# Fitting a helical minibinder to a histone methyltransferase

The starting design is a 75-residue minibinder that lays its first two helices, and the loop after them, against histone-lysine N-methyltransferase 2C-like isoform X1 from Ecdysozoa. Every structure and binding verdict here comes from computation, not from experiment.

Target sequence: MKQEWRNNVWLGRSQIQGLGLYAKKDIEKHTMIIEYTGLIIRNQIADRNERIYEQHNRGIYMFRLDDNRIIDATLQGGLARYINHSCDPNCFTDCVQIDRENKILIIASRKIQKGEELSYDYKFDVEDDQHKIPCLCGAANCRKWMN

Starting binder: QNKYDKLDKEDKEIFEEFLFLMYEIKSYLENGENPKDNLEIFEAFLENFDIELFVEAMTKEQYELFEEIMELIEN

Modelled complex:
Amino acid sequence: MKQEWRNNVWLGRSQIQGLGLYAKKDIEKHTMIIEYTGLIIRNQIADRNERIYEQHNRGIYMFRLDDNRIIDATLQGGLARYINHSCDPNCFTDCVQIDRENKILIIASRKIQKGEELSYDYKFDVEDDQHKIPCLCGAANCRKWMN
Amino acid sequence: QNKYDKLDKEDKEIFEEFLFLMYEIKSYLENGENPKDNLEIFEAFLENFDIELFVEAMTKEQYELFEEIMELIEN
């Protein structure tokens, strides 16, 4: 059974980094595009999982829900895990509560034309130099680091 | 060592992601769990990438898993 969002996005090579999602058609401002899904875990488990994923050179797909909880989409999650960061993005994230569960929605921040790669600002905390990850978004206002 | 070494750097990275996805699906099946979300991603790879290129890069074990997953989505 296919998700309805599948008719609005497609998976391809990113213009930013690795894989990315693209608009299959024009998407209007404030349209909910896709949910960022995965396993909800606590910080301590997320830290352990990150070490394991790094040890195996596995791509890491995590989204912070709150001070204590993270969505780990690395082993179980949907296509939203492939949406890349940009300092000048066309999407934003919104945390909503449905049935006492927090959900992260990816929402168009402006009209998105067919063929554009989707992106949002990851909004990582600033890291020391040894943990910085280069930003390859190419935006004029690029902060040069994703974190 | 099928044709993996002939893939360029970007294709190798995408192939490795596809392999991880297949092993995630295998793990869920072995645990009696539903790999629905992972199967949807698997189908996205089939639709948007040259899968024959990846199939040619697989080991025998990887190919057997690939065919097992293909049968799941074709039923």

Helix 1 presents acidic side chains to a series of arginines. Binder E10 and D11 pair with target R13, while binder E17 and E24 pair with target R58 and R81. Helix 2 is oilier: its I41, A44 and F45, joined by F49 in the loop, cover a patch that includes target L11, L19 and L79.

Each variant is made from the parent sequence, meaning the best design so far, and is compared with it. Edits always name binder residues, and they carry forward only when the variant improves on its parent.

## Helix 1 and the target's arginines

Problem: Does E10L/E47R make this a better or a worse binder?

Solution: A worse one, by prediction. Binder L10 rests against target R13 but cannot form glutamate's salt bridge. Binder R47 gives up the bridge to target R6 and finds no steady partner. Either lost charge pair could be responsible.

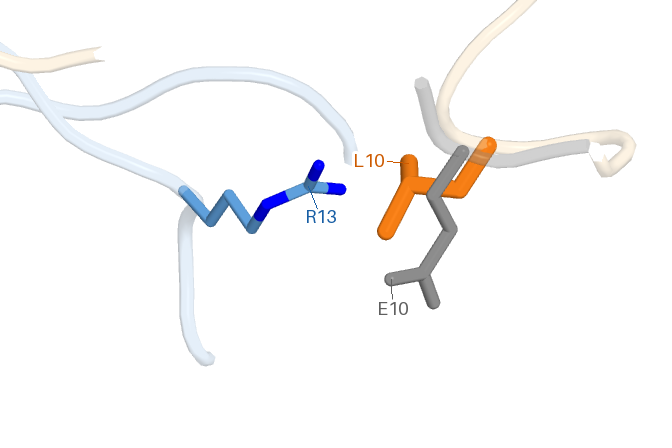
E10L beside target R13, with the old side chain in gray, the new one in orange and the target in blue. Throughout, dashed lines are the polar contacts of just the one model drawn; a bond that most other predictions lack is treated as absent in the text.

Problem: Does E17H/A44L strengthen binding to the target?

Solution: No, predicted binding gets far weaker. In the parent sequence, E17 pairs with two arginines and hydrogen bonds to target Y61 and Y82, while A44 sits against target L11 and L79. The variant cannot be placed reliably, so broken polar contacts and crowding are only possible explanations.

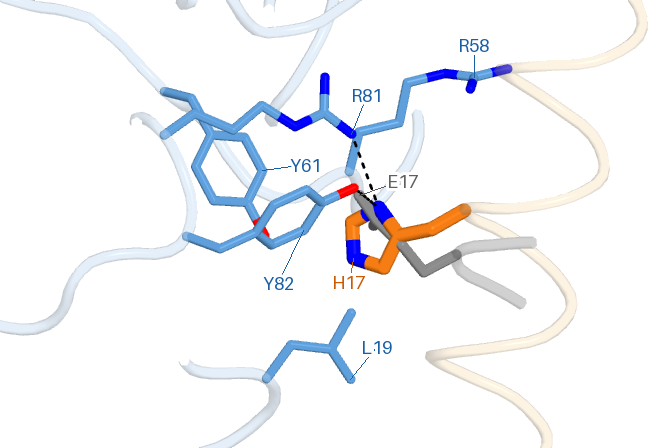
E17H among target L19, R58, Y61, R81 and Y82.

Problem: Would the E10Q variant bind less well than the parent sequence?

Solution: No, it is expected to bind better. Glutamine exchanges the salt bridge with target R13 for a hydrogen bond and packing, and also bonds to the backbone of target S14 and G18. Its amide can donate hydrogen bonds as well as accept them, which may suit this loop. Binder D8 picks up a salt bridge to target R13, and E10Q carries forward.

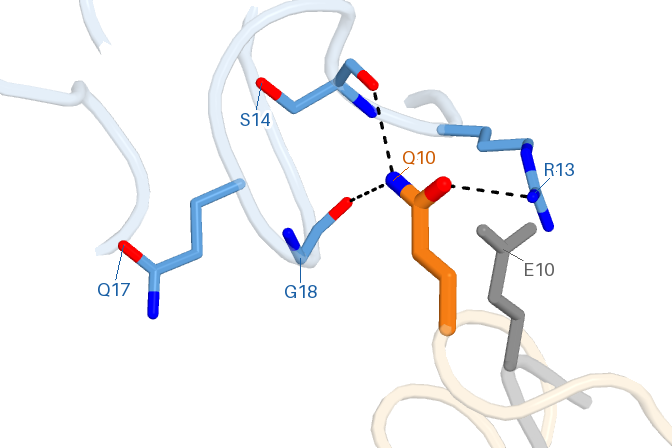
E10Q with target R13, S14, Q17 and G18.

Problem: Is binding lost with D8E?

Solution: Yes, modelled binding declines. The charge is unchanged, but the longer side chain no longer holds target R13, and binder Q10 loses its bonds to the target backbone. One extra carbon seems enough to unsettle this corner.

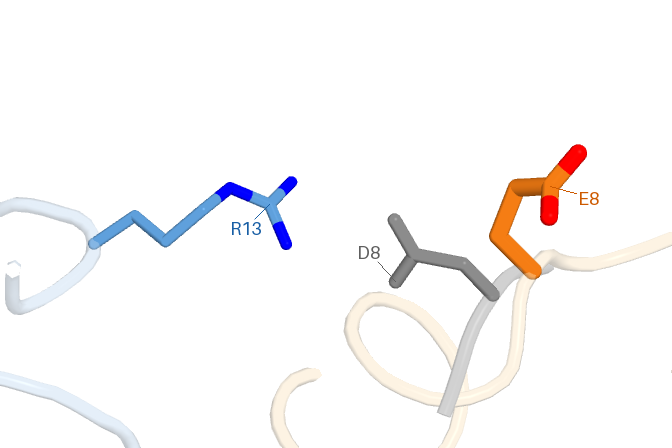
D8E near target R13.

Problem: Is the binder better or worse with E17Q/A44V?

Solution: It is predicted to be worse. Binder Q17 keeps the hydrogen bond to target Y61 but loses touch with target Y82. Binder V44 retains alanine's partners and adds target W5. That extra packing does not rescue the pair, and either edit may be costly.

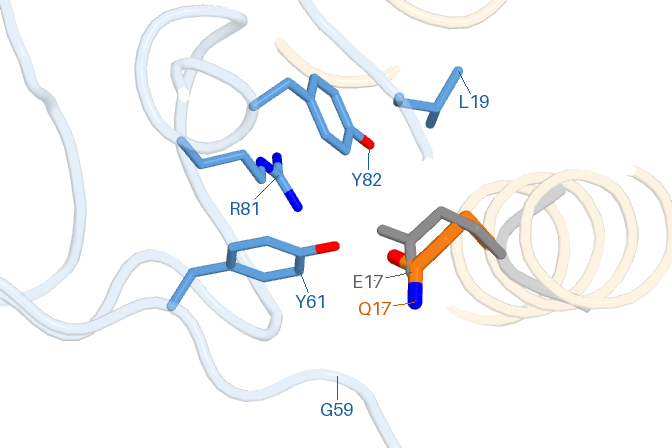
E17Q among target L19, G59, Y61, R81 and Y82.

## The central face of the two helices

Problem: Does E43Y/F45L tighten the binder's hold?

Solution: No, computed binding weakens. Tyrosine forfeits binder E43's salt bridge to target R6. Binder L45 still touches target L11 and L19, but neighbouring I41, A44 and N48 on the binder each lose some packing, suggesting that helix 2 sits less snugly.

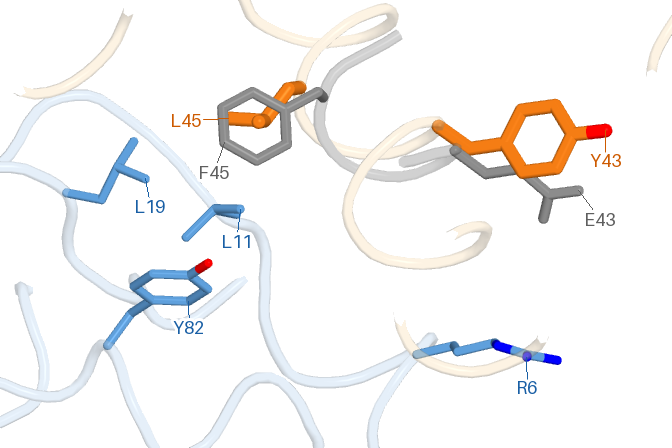
E43Y/F45L with target R6, L11, L19 and Y82.

Problem: Would E17L/F20Q bind less well than its parent?

Solution: Yes, far less well in the prediction. Binder L17 touches target L19, but its side chain cannot hydrogen bond to target Y61 or Y82. Binder Q20 stays against target R58 while losing target L75. A plausible reading is that position 17 needs its polar tip, though the second edit may share the blame.

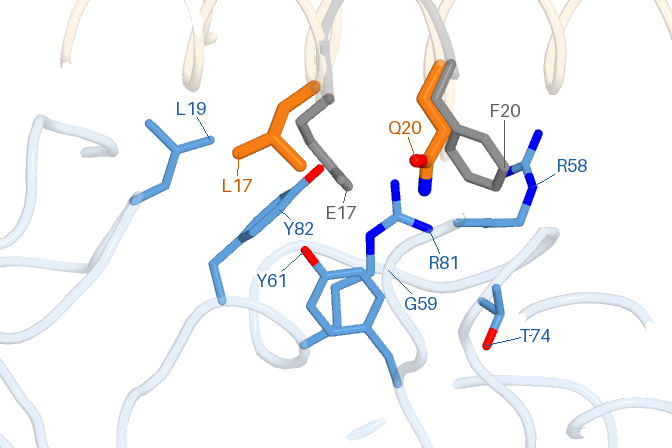
E17L/F20Q facing target L19, R58, Y61, R81 and Y82.

Problem: Does E43A cost any binding?

Solution: No, predicted binding is preserved, although the salt bridge to target R6 disappears. That bridge looks dispensable, perhaps because water competes well for exposed charges, so its loss alone is unlikely to explain E43Y/F45L. The parent sequence keeps E43.

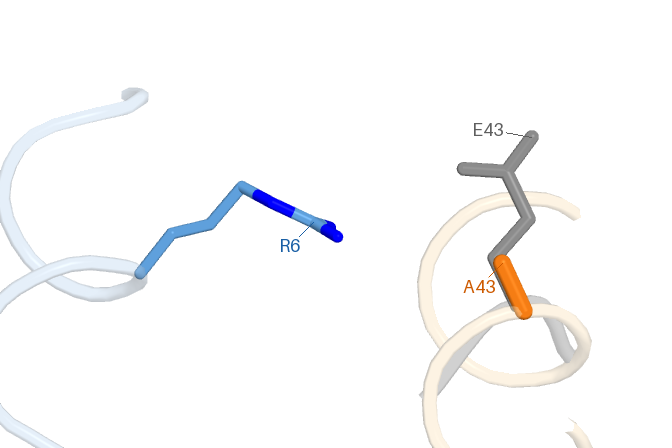
E43A near target R6.

Problem: Does I41F/F49V yield a better or a worse binder?

Solution: A far worse one, as modelled. Binder I41 normally fits against target G78 and L79, and binder F49 covers target L11, G12, R13 and L19. Enlarging one while shrinking the other could spoil the fit at both sites, but no trustworthy bound arrangement emerges to confirm it.

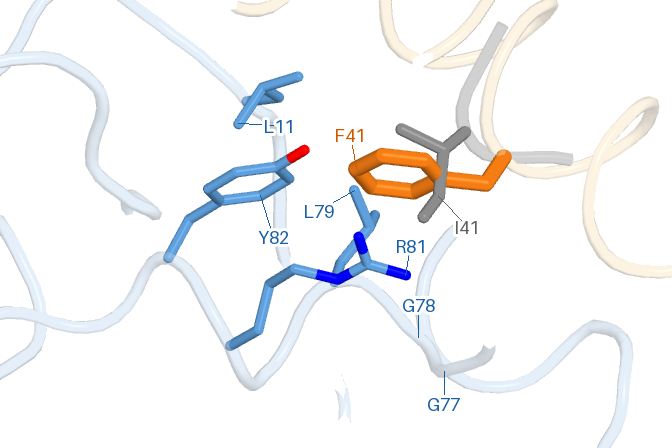
I41F, with the variant laid onto the earlier design's pose, near target L11, G78, L79 and Y82.

Problem: Does E13F strengthen binding?

Solution: No, it is expected to stay about the same. The ring settles on target G18, which glutamate only grazes, while binder E17 loses its packing against target Y82. The changes may offset each other, and the edit is not kept.

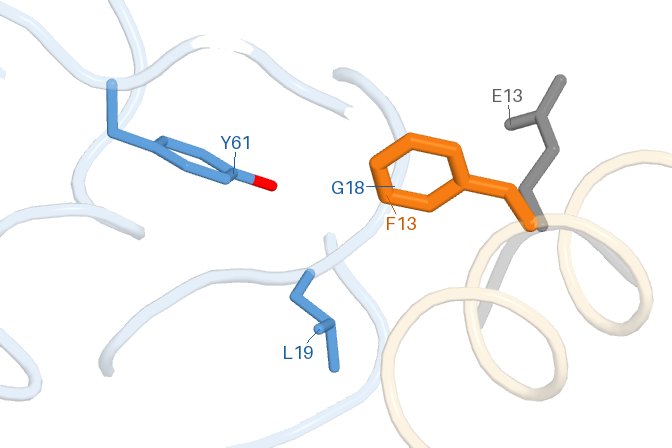
E13F beside target G18, L19 and Y61.

## The binder's loop and the rim of the interface

Problem: Would the F49W variant bind less well than the parent sequence?

Solution: Yes, less well by prediction. Tryptophan still reaches target G12, R13 and L19, but both it and binder N48 lose target L11. The bigger ring apparently fits this surface less closely.

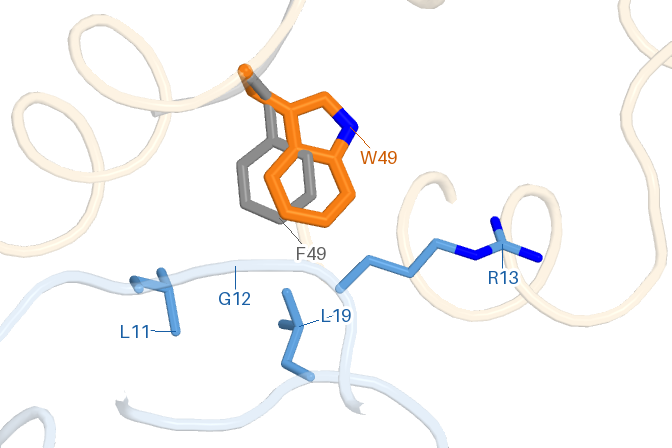
F49W with target L11, G12, R13 and L19.

Problem: Is binding lost with Q10D/F49Y?

Solution: Yes, computed binding falls steeply. Binder D10 restores a salt bridge to target R13 but lacks glutamine's bonds to the backbone of target S14 and G18. Binder Y49 loses target L11 and R13. The new charge pair seems unable to make up for these combined losses.

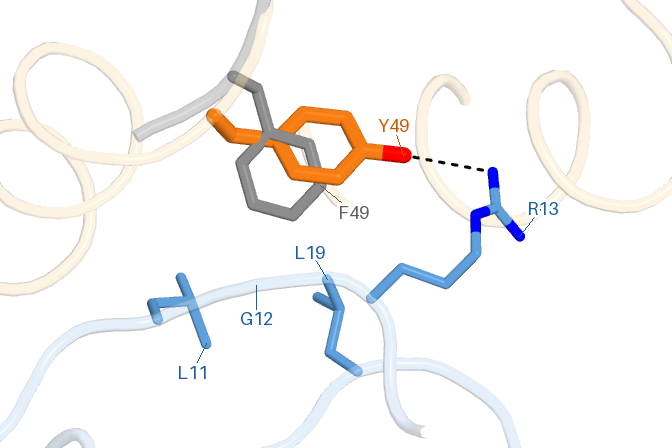
F49Y with target L11, G12, R13 and L19.

Problem: Does E16K/Y28N turn this into a better or a worse binder?

Solution: A better one, according to the prediction. Binder K16 brushes target N57, where glutamate has no lasting contact, and binder E17 regains its salt bridge to target R81. Yet binder N28 abandons tyrosine's hydrogen bonds to target Q76 and the backbone of target L75. The contacts do not fully explain the gain or assign it to one edit. Both carry forward.

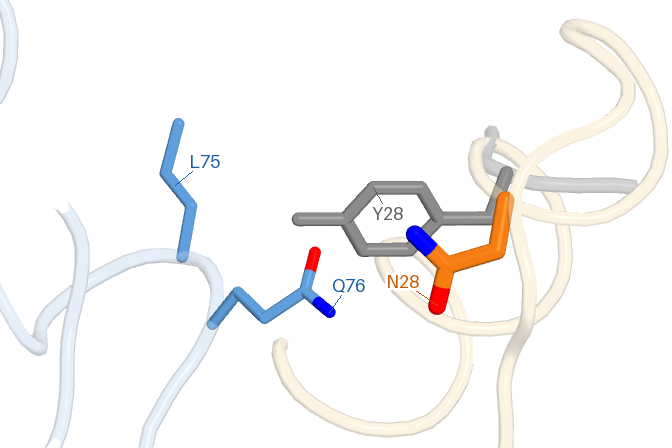
Y28N near target L75 and Q76.

Problem: Does D11E/A44V make binding stronger?

Solution: No, modelled binding is much weaker. Binder E11 keeps the salt bridge to target R13, and V44 again adds target W5. The losses lie elsewhere: binder I14 leaves target G18, binder E17 leaves target R81, and binder E40 leaves target W5. The larger side chains may nudge the helices out of position.

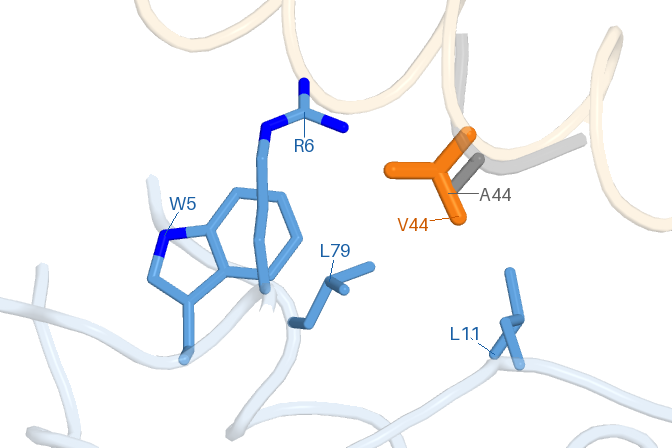
A44V among target W5, R6, L11 and L79.

Problem: Would E24D/N48M bind less well than its parent?

Solution: No, it is predicted to bind better. Binder D24 preserves the salt bridge to target R58 and the packing on target L75. Position 48 shifts from target W10 and L11 to target L11, G12 and L19, a surface that plausibly suits flexible, nonpolar methionine. Binder F45 gains target Y82, and binder F54 meets target R13 as binder D8 and Q10 release it. Both edits carry forward, their separate contributions unknown.

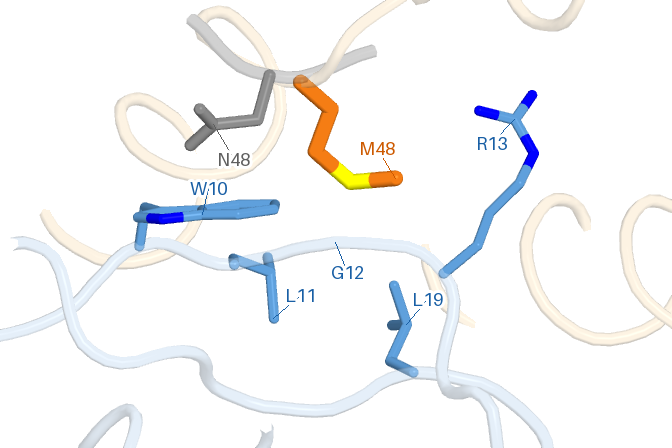
N48M with target W10, L11, G12, R13 and L19.

## The leucine patch and the surface around target R58

Problem: Does binding suffer with F45L/I73L?

Solution: No, it holds steady in the computation. Binder L45 keeps target L11 and L19 but loses target Y82, which binder I41 now touches, possibly compensating. Position 73 has no stable target contact before or after. The parent sequence stays as it is.

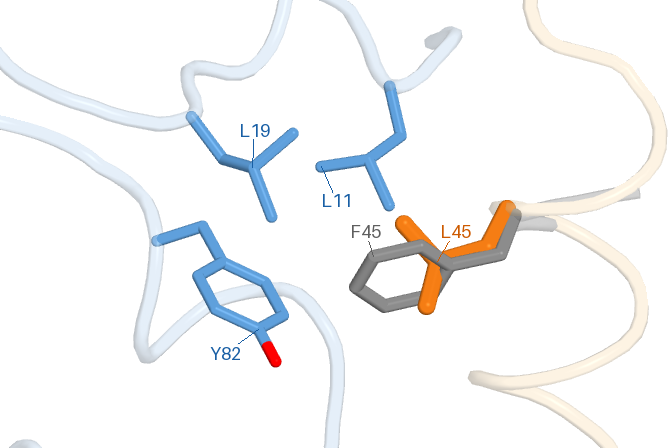
F45L beside target L11, L19 and Y82.

Problem: Is D24W/D37Y a better or a worse binder?

Solution: It is expected to be far worse. The edits remove binder D24's salt bridge to target R58 and binder D37's to target K2. Bulky neutral rings are probably poor substitutes for small acids here, but the variant's placement is too uncertain to read new contacts.

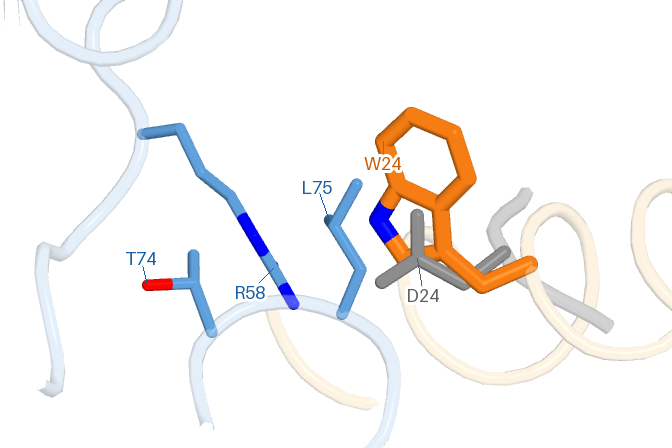
D24W near target R58, T74 and L75.

Problem: Does D24Q/M48W strengthen binding to the target?

Solution: No, predicted binding gets weaker. Neutral Q24 on the binder keeps target L75 but loses the bridge to target R58. Binder W48 leaves methionine's patch for target W10 and K24. The missing charge, the displaced packing or both could account for the decline.

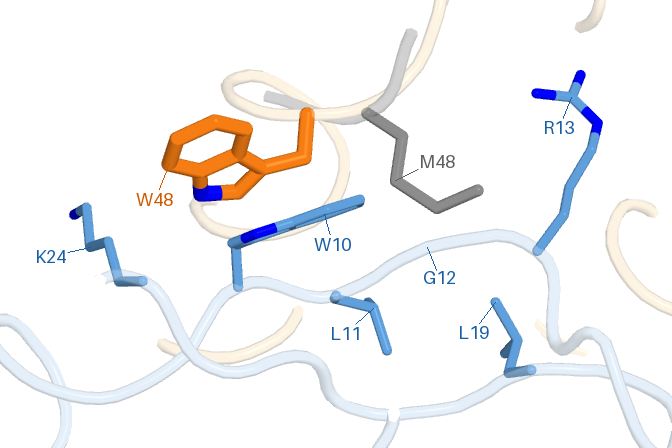
M48W with target W10, L11, G12, R13, L19 and K24.

## What this target wants from a binder

The best design carries E10Q/E16K/E24D/Y28N/N48M. It is predicted to bind far better than the starting design, and its interface is modelled with confidence.

Final binder: QNKYDKLDKQDKEIFKEFLFLMYDIKSNLENGENPKDNLEIFEAFLEMFDIELFVEAMTKEQYELFEEIMELIEN

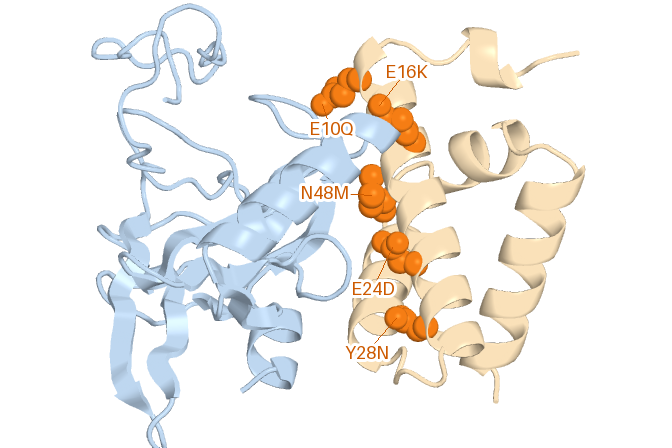
The final complex, with the target in pale blue, the binder in pale orange and side chains that differ from the start as orange spheres.

Along helix 1, the predictions favor precisely placed polar groups. Glutamine at binder position 10 reaches the backbone of target S14 and G18, and is the only improvement traced to a single edit. Acids at binder positions 11, 17 and 24 meet target R13, R81 and R58 respectively, with glutamate 17 also bonding to target Y61 and Y82. Every variant that removes the acid at 17 or 24 fares worse, though each includes a second edit. Lysine 16 and asparagine 28 are favored as a pair.

Around target L11, L19 and L79, the predictions favor nonpolar side chains of matching size: isoleucine at binder position 41, alanine at 44, methionine at 48 and phenylalanine at 49, although the last mainly contacts target R13 through a backbone hydrogen bond in the final complex. Position 45 accepts phenylalanine or, in the final background, leucine. Positions 13 and 43 each tolerate a very different residue.

The predictions argue against enlarging binder residue 44, putting tryptophan at 48 or 49, and lengthening the aspartates near target R13, with the firmest evidence coming from the single edits F49W and D8E. They also caution against judging an edit by its own new contact, since its neighbours may lose theirs in exchange.